# Mutating a nanobody against a SET domain-containing protein

The target is a SET domain-containing protein from the Terrabacteria group.

Target sequence: MWFDHRLVMRPSPIHGVGTFTTQDITAGELLILVTGGLIYTREDRDLGRVRLAGELYNEEELPTGELIVTPKVFHYYINHADEPNIVDLTRHPASTQYVALRDIRAGEELTARYL

Starting nanobody, numbered sequentially along the chain: QVQLQESGGGLVQAGGSLRLSCVASGRSLSSDSMVWFRQAPGKERKFVAAIRVGDTDYAESVKGRFTISRDNAKNTVHLQMNSLKPEDTAVYYCHSLDITTLEIYWGKGTQVTVSS

Predicted complex (target, then binder):
Amino acid sequence: MWFDHRLVMRPSPIHGVGTFTTQDITAGELLILVTGGLIYTREDRDLGRVRLAGELYNEEELPTGELIVTPKVFHYYINHADEPNIVDLTRHPASTQYVALRDIRAGEELTARYL
Amino acid sequence: QVQLQESGGGLVQAGGSLRLSCVASGRSLSSDSMVWFRQAPGKERKFVAAIRVGDTDYAESVKGRFTISRDNAKNTVHLQMNSLKPEDTAVYYCHSLDITTLEIYWGKGTQVTVSS
């Protein structure tokens, strides 16, 4: 998991907590990379082999029927906008790769379009 | 050594069509995302369209007019641009992210000029 050092979290005028840049960002730059989640089966969860504090982790189902868990960090604090300034290039269940859609000025909130 | 090469730009009248191509060498594009950006004179470089493994995405200003597609056999991504407007005048750049190295590659760009 990697986040560009220019990113910070702050209260957002859009919703709750948002992610903001402290410096100018150029179109096409990689800003956020999320990989390396914990993968387990529904059986493993039902048997209590994996126990996580749900408030600190996000759990998603992979196409295989397995579960993946990732920590709740910057990528969970990206608010929606109809005209966003970042896009997830990969859309892979086990990874997220946010890239700048345009130049983004210091102080702007990073936003994505939810599907 | 990865290189991206755009082609297919030119001068066209409003309402016309152009088809851009981005050919990659040095790596396969079959599992990568490919993105078209454009930069109008005096403006910032902006997203136009992306193609992923099973999905496409478009800037709102080009939806319904532009179509991105991939030809894996030729290691090429295309941008079909229909119903062109003078505001589409820009240099169009191909962009790729290598998911394994996290390196970003840009083509040199191809000029599209739409006259009224």

All structures and binding effects described here are predicted by computation, not measured in a laboratory.

Round 1. The starting nanobody, our first parent, receives D57Q and I104G. D57 in CDR2 grazes target V87 and R91, while I104 in CDR3 rests against target E29. Predicted affinity decreases, and the parent stays. The variant cannot be placed reliably on the target, so the contacts offer no explanation, and neither mutation can be singled out.

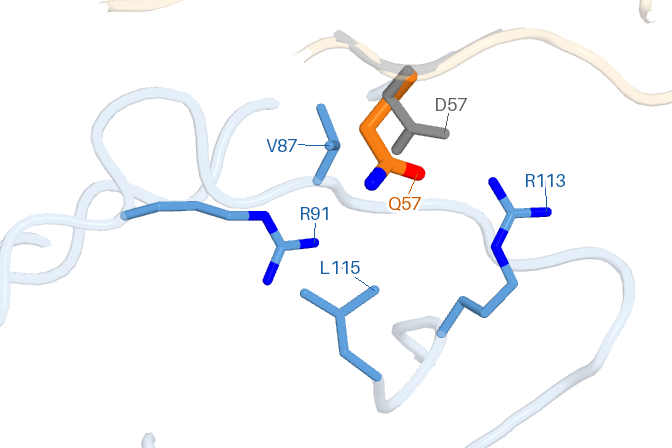
D57Q overlaid on the parent's pose near target V87 and R91, with the old side chain gray, the new one orange and target residues blue. Each close-up shows one of several predicted models, with close polar atoms joined by dashes; the text counts only contacts that most of the models share.

Round 2. The mutations are R52K and H95D. Binder R52 hydrogen-bonds to the backbone of target D88 and L89 and lies along L89, T90 and the like-charged R91. Binder H95 touches target G28 and hydrogen-bonds to its backbone. The pair lowers predicted affinity and is dropped. No dependable pose emerges, though either mutation could disturb those backbone bonds.

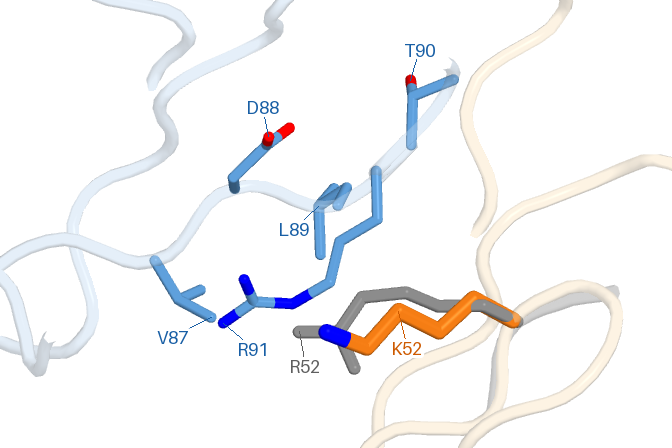
R52K overlaid on the parent's pose beside target D88, L89, T90 and R91.

Round 3. R52F alone replaces the arginine that bonds to the target's D88 and L89 backbone. Predicted affinity decreases, so R52 stays. The pose is uncertain, but a rigid phenyl ring cannot donate those hydrogen bonds and may bring no compensating fit.

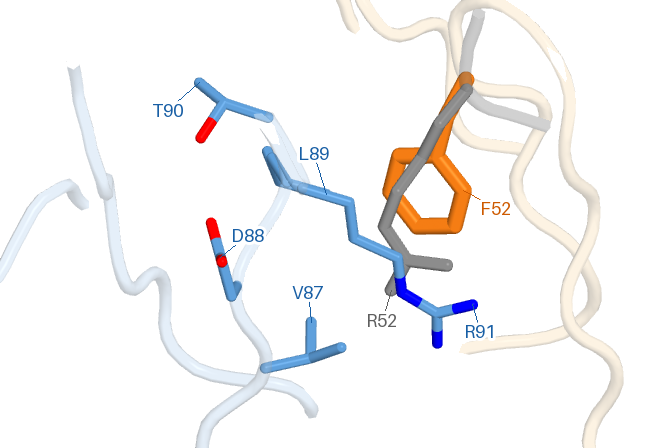
R52F beside target D88, L89, T90 and R91.

Round 4. D55E, D57F, H95K and L102P come together. Binder D55 forms a salt bridge with target R91, D57 brushes V87 and R91, H95 bonds to G28, and L102 just reaches L30 and L33. The set is discarded because predicted affinity decreases. With so many changes and no trustworthy pose, the cause remains open.

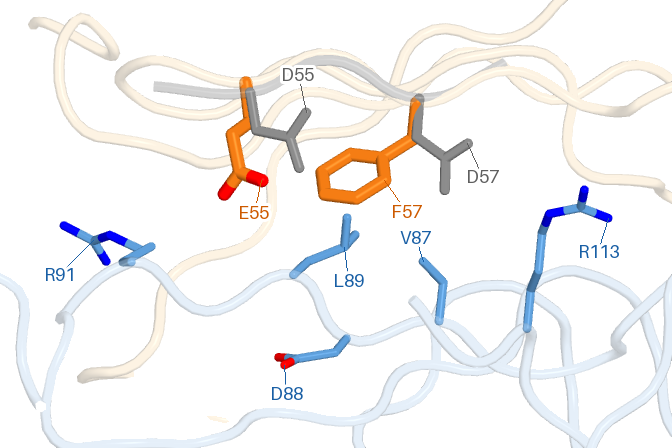
D57F and D55E near target V87, L89 and R91.

Round 5. R52P removes the arginine, with its bonds to the target backbone and its charge beside target R91. Predicted affinity increases, and this variant becomes the parent. P52 sits against target L89 and T90, and binder L102 now meets target W2, although binder S33 loses its hydrogen bond to the L89 backbone. Relief of charge repulsion may help, but phenylalanine also removes the charge, so proline's compact shape or its effect on the loop probably matters too.

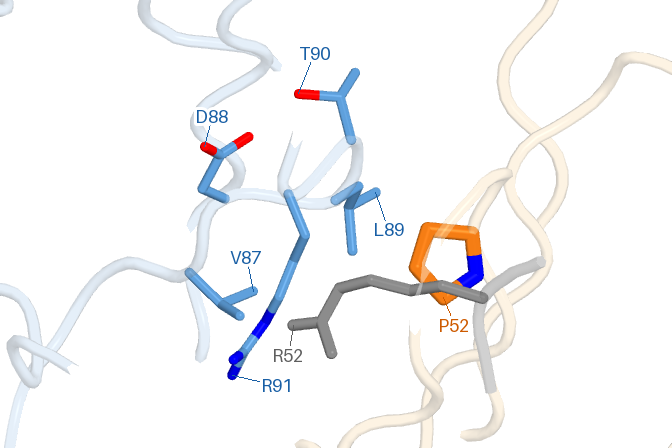
R52P beside target L89, T90 and R91.

Round 6. Next come D57E and L97T. In the current parent, D57 makes a salt bridge with target R91, and L97 lies against target L30 and Q97. Predicted affinity is essentially unchanged, and the parent is kept. E57 preserves the bridge, T97 holds L30 but not Q97, and binder S33 regains its bond to target L89. Small gains and losses may cancel.

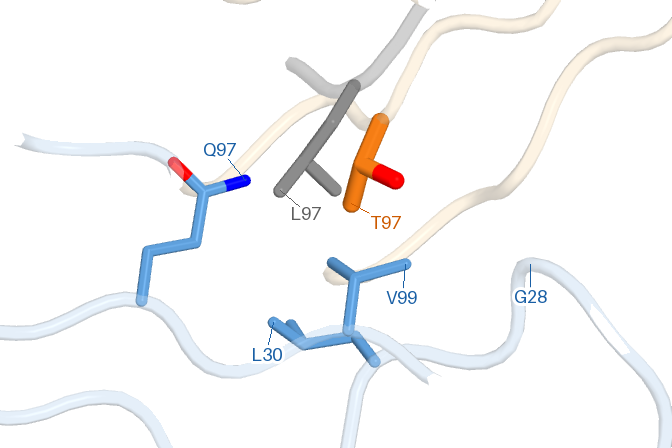
L97T near target L30, Q97 and V99.

Round 7. This round combines P52F, D55N, D57L and I104E. Binder P52 contacts target L89 and T90, D55 grazes R91, D57 pairs with R91, and I104 touches E29. Predicted affinity decreases sharply, and none is kept. There is no reliable pose to inspect. Plausible costs include the lost salt bridge, a new acid near target E29, and the phenylalanine that was unfavorable in round 3.

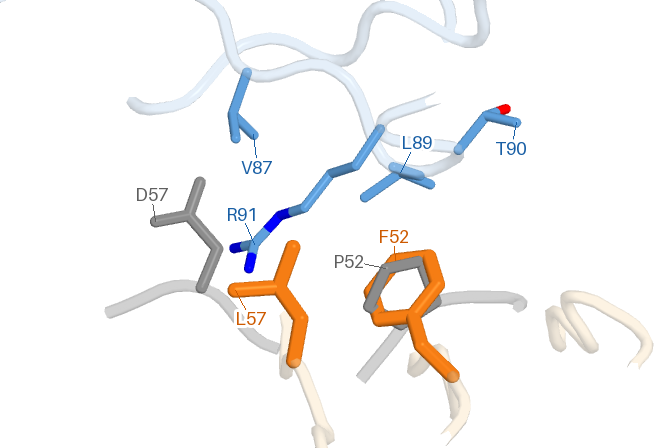
P52F and D57L near target L89, T90 and R91.

Round 8. D57E is paired with H95L, altering the salt bridge to target R91 and the hydrogen bond to the target's G28 backbone. A large decrease in predicted affinity follows, leaving the parent in place. The binding geometry is unresolved. Since E57 was tolerated in round 6, suspicion falls on H95L, whose side chain cannot hydrogen-bond.

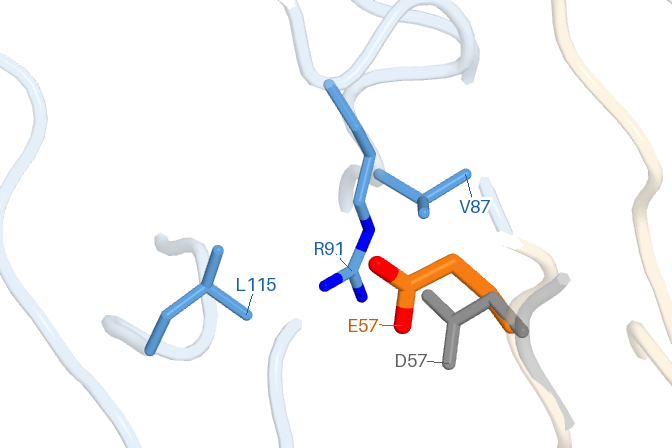
D57E overlaid on the parent's pose near target V87 and R91.

Round 9. The mutations are S33T and I99V. Binder S33, in CDR1, touches target L89 and hydrogen-bonds to Q97, which binder I99 also contacts. Predicted affinity decreases, and both are dropped. The model finds no convincing pose and so gives no reason. Adding one methyl group and removing another can be enough to matter.

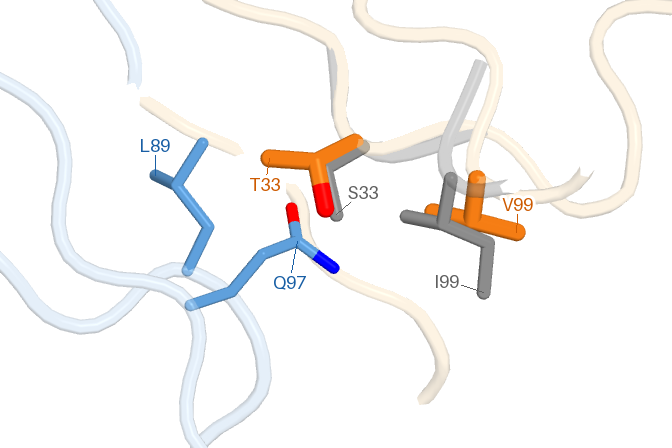
S33T and I99V overlaid on the parent's pose beside target L89 and Q97.

Round 10. L97E changes only the binder leucine resting on target L30 and Q97. Predicted affinity decreases steeply, so the leucine stays. Although the pose is uncertain, a likely reason is that a carboxylate gives up water on entering this largely nonpolar patch and finds no positive partner.

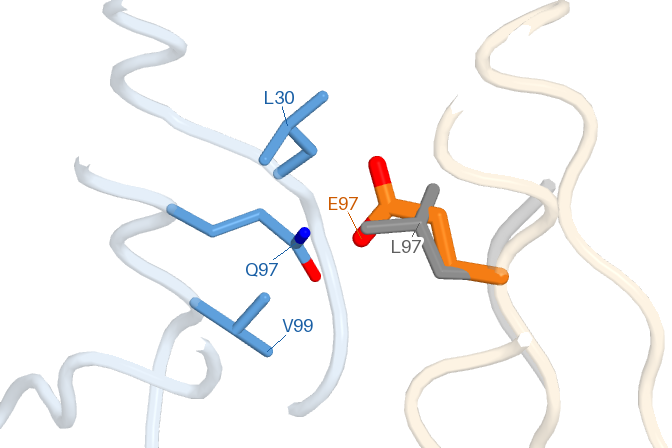
L97E overlaid on the parent's pose among target L30, Q97 and V99.

Round 11. D55Y, L97Y, I99L and L102I are made together. Binder D55 is at the edge of target R91, L97 meets L30 and Q97, I99 meets Q97, and L102 meets W2. The combination decreases predicted affinity and is set aside. Tyrosine may crowd position 97, but without a credible pose the effects cannot be separated.

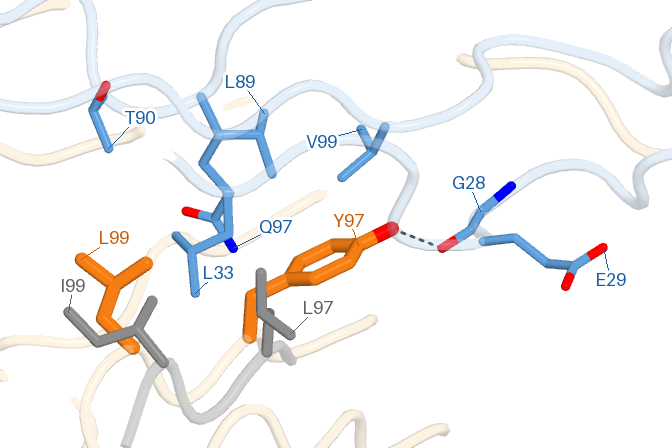
L97Y and I99L near target L33, L89, Q97 and V99.

Round 12. CDR3 receives I99T and T101I. Binder I99 leans on target Q97, while T101 has no persistent target contact. Predicted affinity increases, and both mutations are carried forward. T99 touches target L33 as well as Q97, and I101 still makes no lasting contact. Threonine's methyl and hydroxyl may suit this mixed nonpolar and polar spot, though I101 could contribute through the loop's shape.

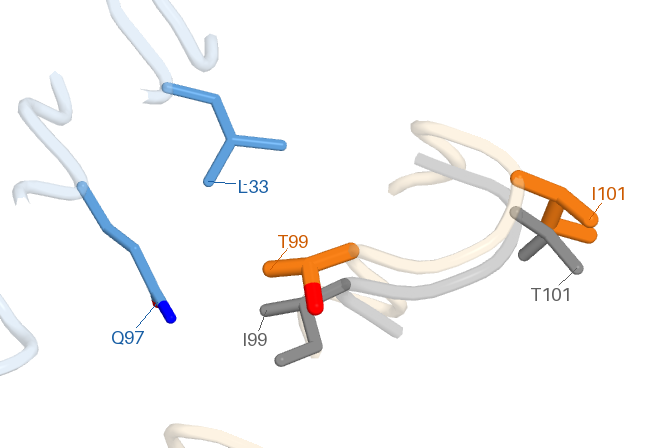
I99T and T101I with target L33 and Q97.

Round 13. The pair is V53L and L97W. Binder V53 makes no regular contact with the target, and L97 rests on target L30. Predicted affinity decreases greatly, so the parent stands. No pose is well supported. Tryptophan may be too bulky here, as tyrosine may have been, but V53L could share the responsibility.

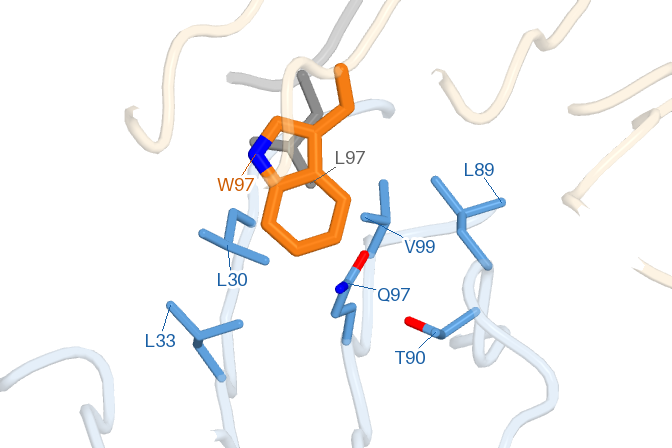
L97W near target L30, L89, Q97 and V99.

Round 14. D57Q and L97I act on the salt bridge to target R91 and the contact with target L30. An increase in predicted affinity makes this the new parent. Q57 lies against R91 and hydrogen-bonds to it and to the target's D88 backbone, while I97 reaches target V99 as well as L30. Binder R45 leaves target A27, and binder T99 leaves target Q97. An amide that both donates and accepts hydrogen bonds, and better nonpolar packing, may each help.

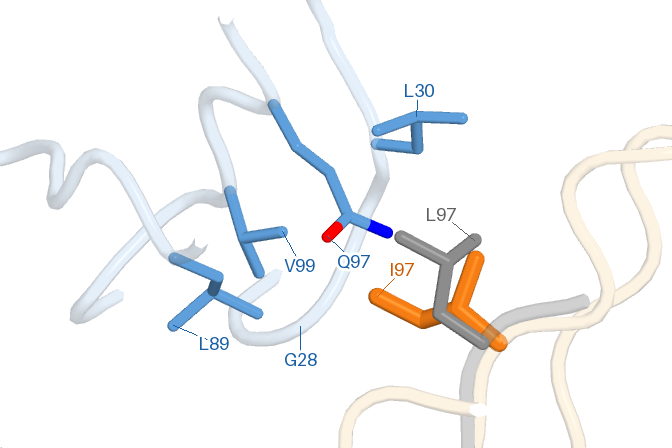
L97I among target L30, L89 and V99.

Round 15. This round brings P52H, L102I, E103K and I104G. Binder P52 touches target L89, L102 touches W2, E103 has no stable contact, and I104 skims G28. Predicted affinity increases, and all four enter the parent. H52 rests on target T90 and hydrogen-bonds to Q97, I102 spans W2 and L30, and K103 and G104 make no steady contact. Binder Q57 gains target V87, and binder E44 shifts its packing from target D103 to R102.

The new hydrogen bond and wider nonpolar contact are plausible contributors, but neither is tested alone. Q57 and G104, unfavorable together in round 1, now coexist, a reminder that a mutation's effect can depend on its background.

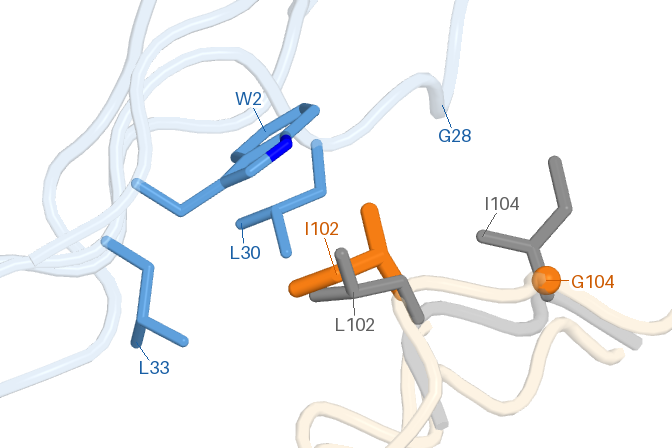
L102I and I104G near target W2, G28 and L30.

Round 16. The mutations are S33D and I97V. Binder S33 hydrogen-bonds to target Q97, and I97 covers target L30 and V99. Predicted affinity decreases markedly, and neither is retained. D33 keeps the bond but sits against nonpolar target L89, and V97 no longer reaches V99. Binder H52 loses its bond to Q97, and binder F47 and Q57 leave target V87, though W106 gains A27. A poorly solvated charge and thinner packing could both be costly.

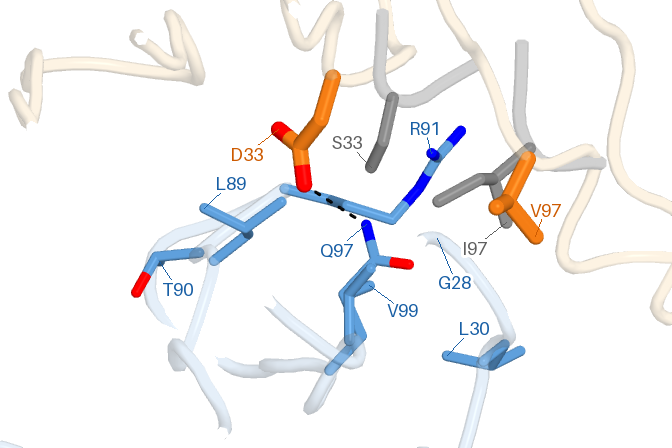
I97V and S33D near target L30, L89, Q97 and V99.

Round 17. S33G and I102A trim the serine bonded to target Q97 and the isoleucine lying on target W2 and L30. With predicted affinity decreased, the parent stays. G33 loses the bond and only brushes target L89, while A102 keeps W2 alone. Binder V35 and H52 gain L89, and F47 loses target V87. The new contacts apparently do not repay the losses.

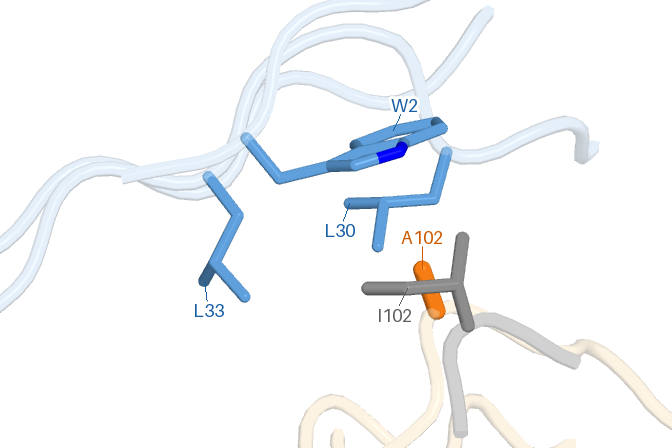
I102A beside target W2, L30 and L33.

Round 18. I102A by itself shortens the side chain spanning target W2 and L30. Predicted affinity decreases, so isoleucine remains. A102 again misses L30, and binder F37 loses target L101. This isolates a cost at position 102, probably because alanine covers too little of the hydrophobic patch.

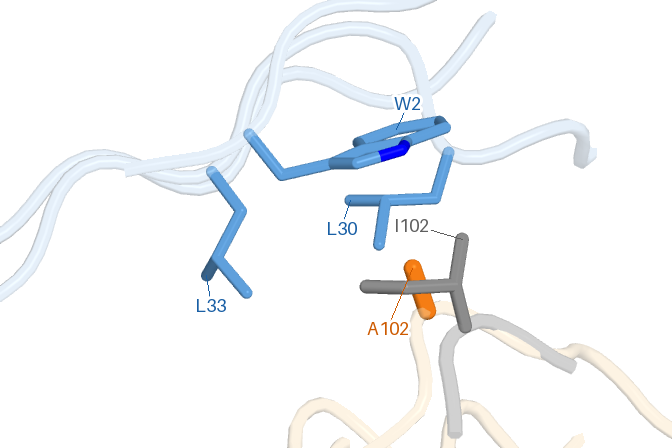
I102A as a single mutation, with target W2, L30 and L33.

Round 19. D55L replaces an aspartate that now lies against target R91 and hydrogen-bonds to its backbone. Predicted affinity holds about level, and the parent is retained. L55 contacts target T90 and R91, and binder T99 regains target Q97, but H52 loses its bond to Q97 and Q57 leaves V87. Added packing seems to offset the lost interactions.

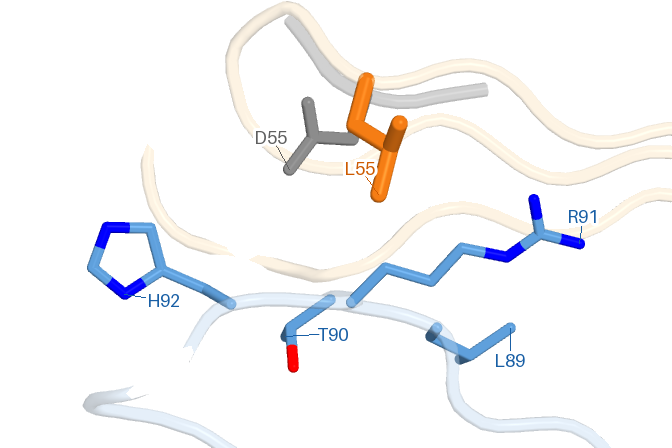
D55L beside target T90, R91 and H92.

The best design is the one from round 15, carrying R52H, D57Q, L97I, I99T, T101I, L102I, E103K and I104G. Its predicted affinity is far higher than the starting nanobody's, and its modelled interface is moderately confident.

Final sequence: QVQLQESGGGLVQAGGSLRLSCVASGRSLSSDSMVWFRQAPGKERKFVAAIHVGDTQYAESVKGRFTISRDNAKNTVHLQMNSLKPEDTAVYYCHSIDTTIIKGYWGKGTQVTVSS

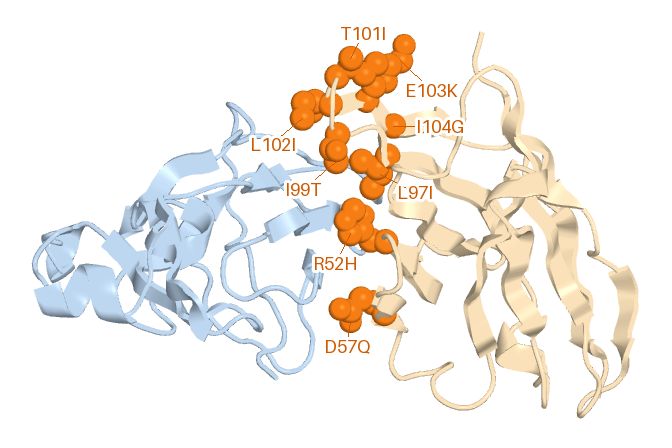
The final complex, with the target pale blue, the binder pale orange and side chains that differ from the start as orange spheres.

What does this target want? On its W2, L30 and V99 surface, the predictions favor medium-sized aliphatic side chains, here binder I97 and I102, with T99 against target L33. The binder's framework supplies further packing: F37 on target A27, G28 and L101, F47 on V87 and L101, and W106 on G28. These framework positions were never varied.

Around these patches, the predictions favor hydrogen-bonding side chains: binder S33 and H52 for target Q97, Q57 for the D88 backbone, and H95 for the G28 backbone. Every variant replacing S33 or H95 lowers predicted affinity, although each carries other mutations too. Position 55, beside target R91, accepts aspartate or leucine.

The clearest things to avoid, each predicted from a single mutation, are glutamate at binder position 97, alanine at 102 and phenylalanine at 52. Large aromatics at 97 and an acid at 33 also look unfavorable, though that evidence comes only from combined mutations.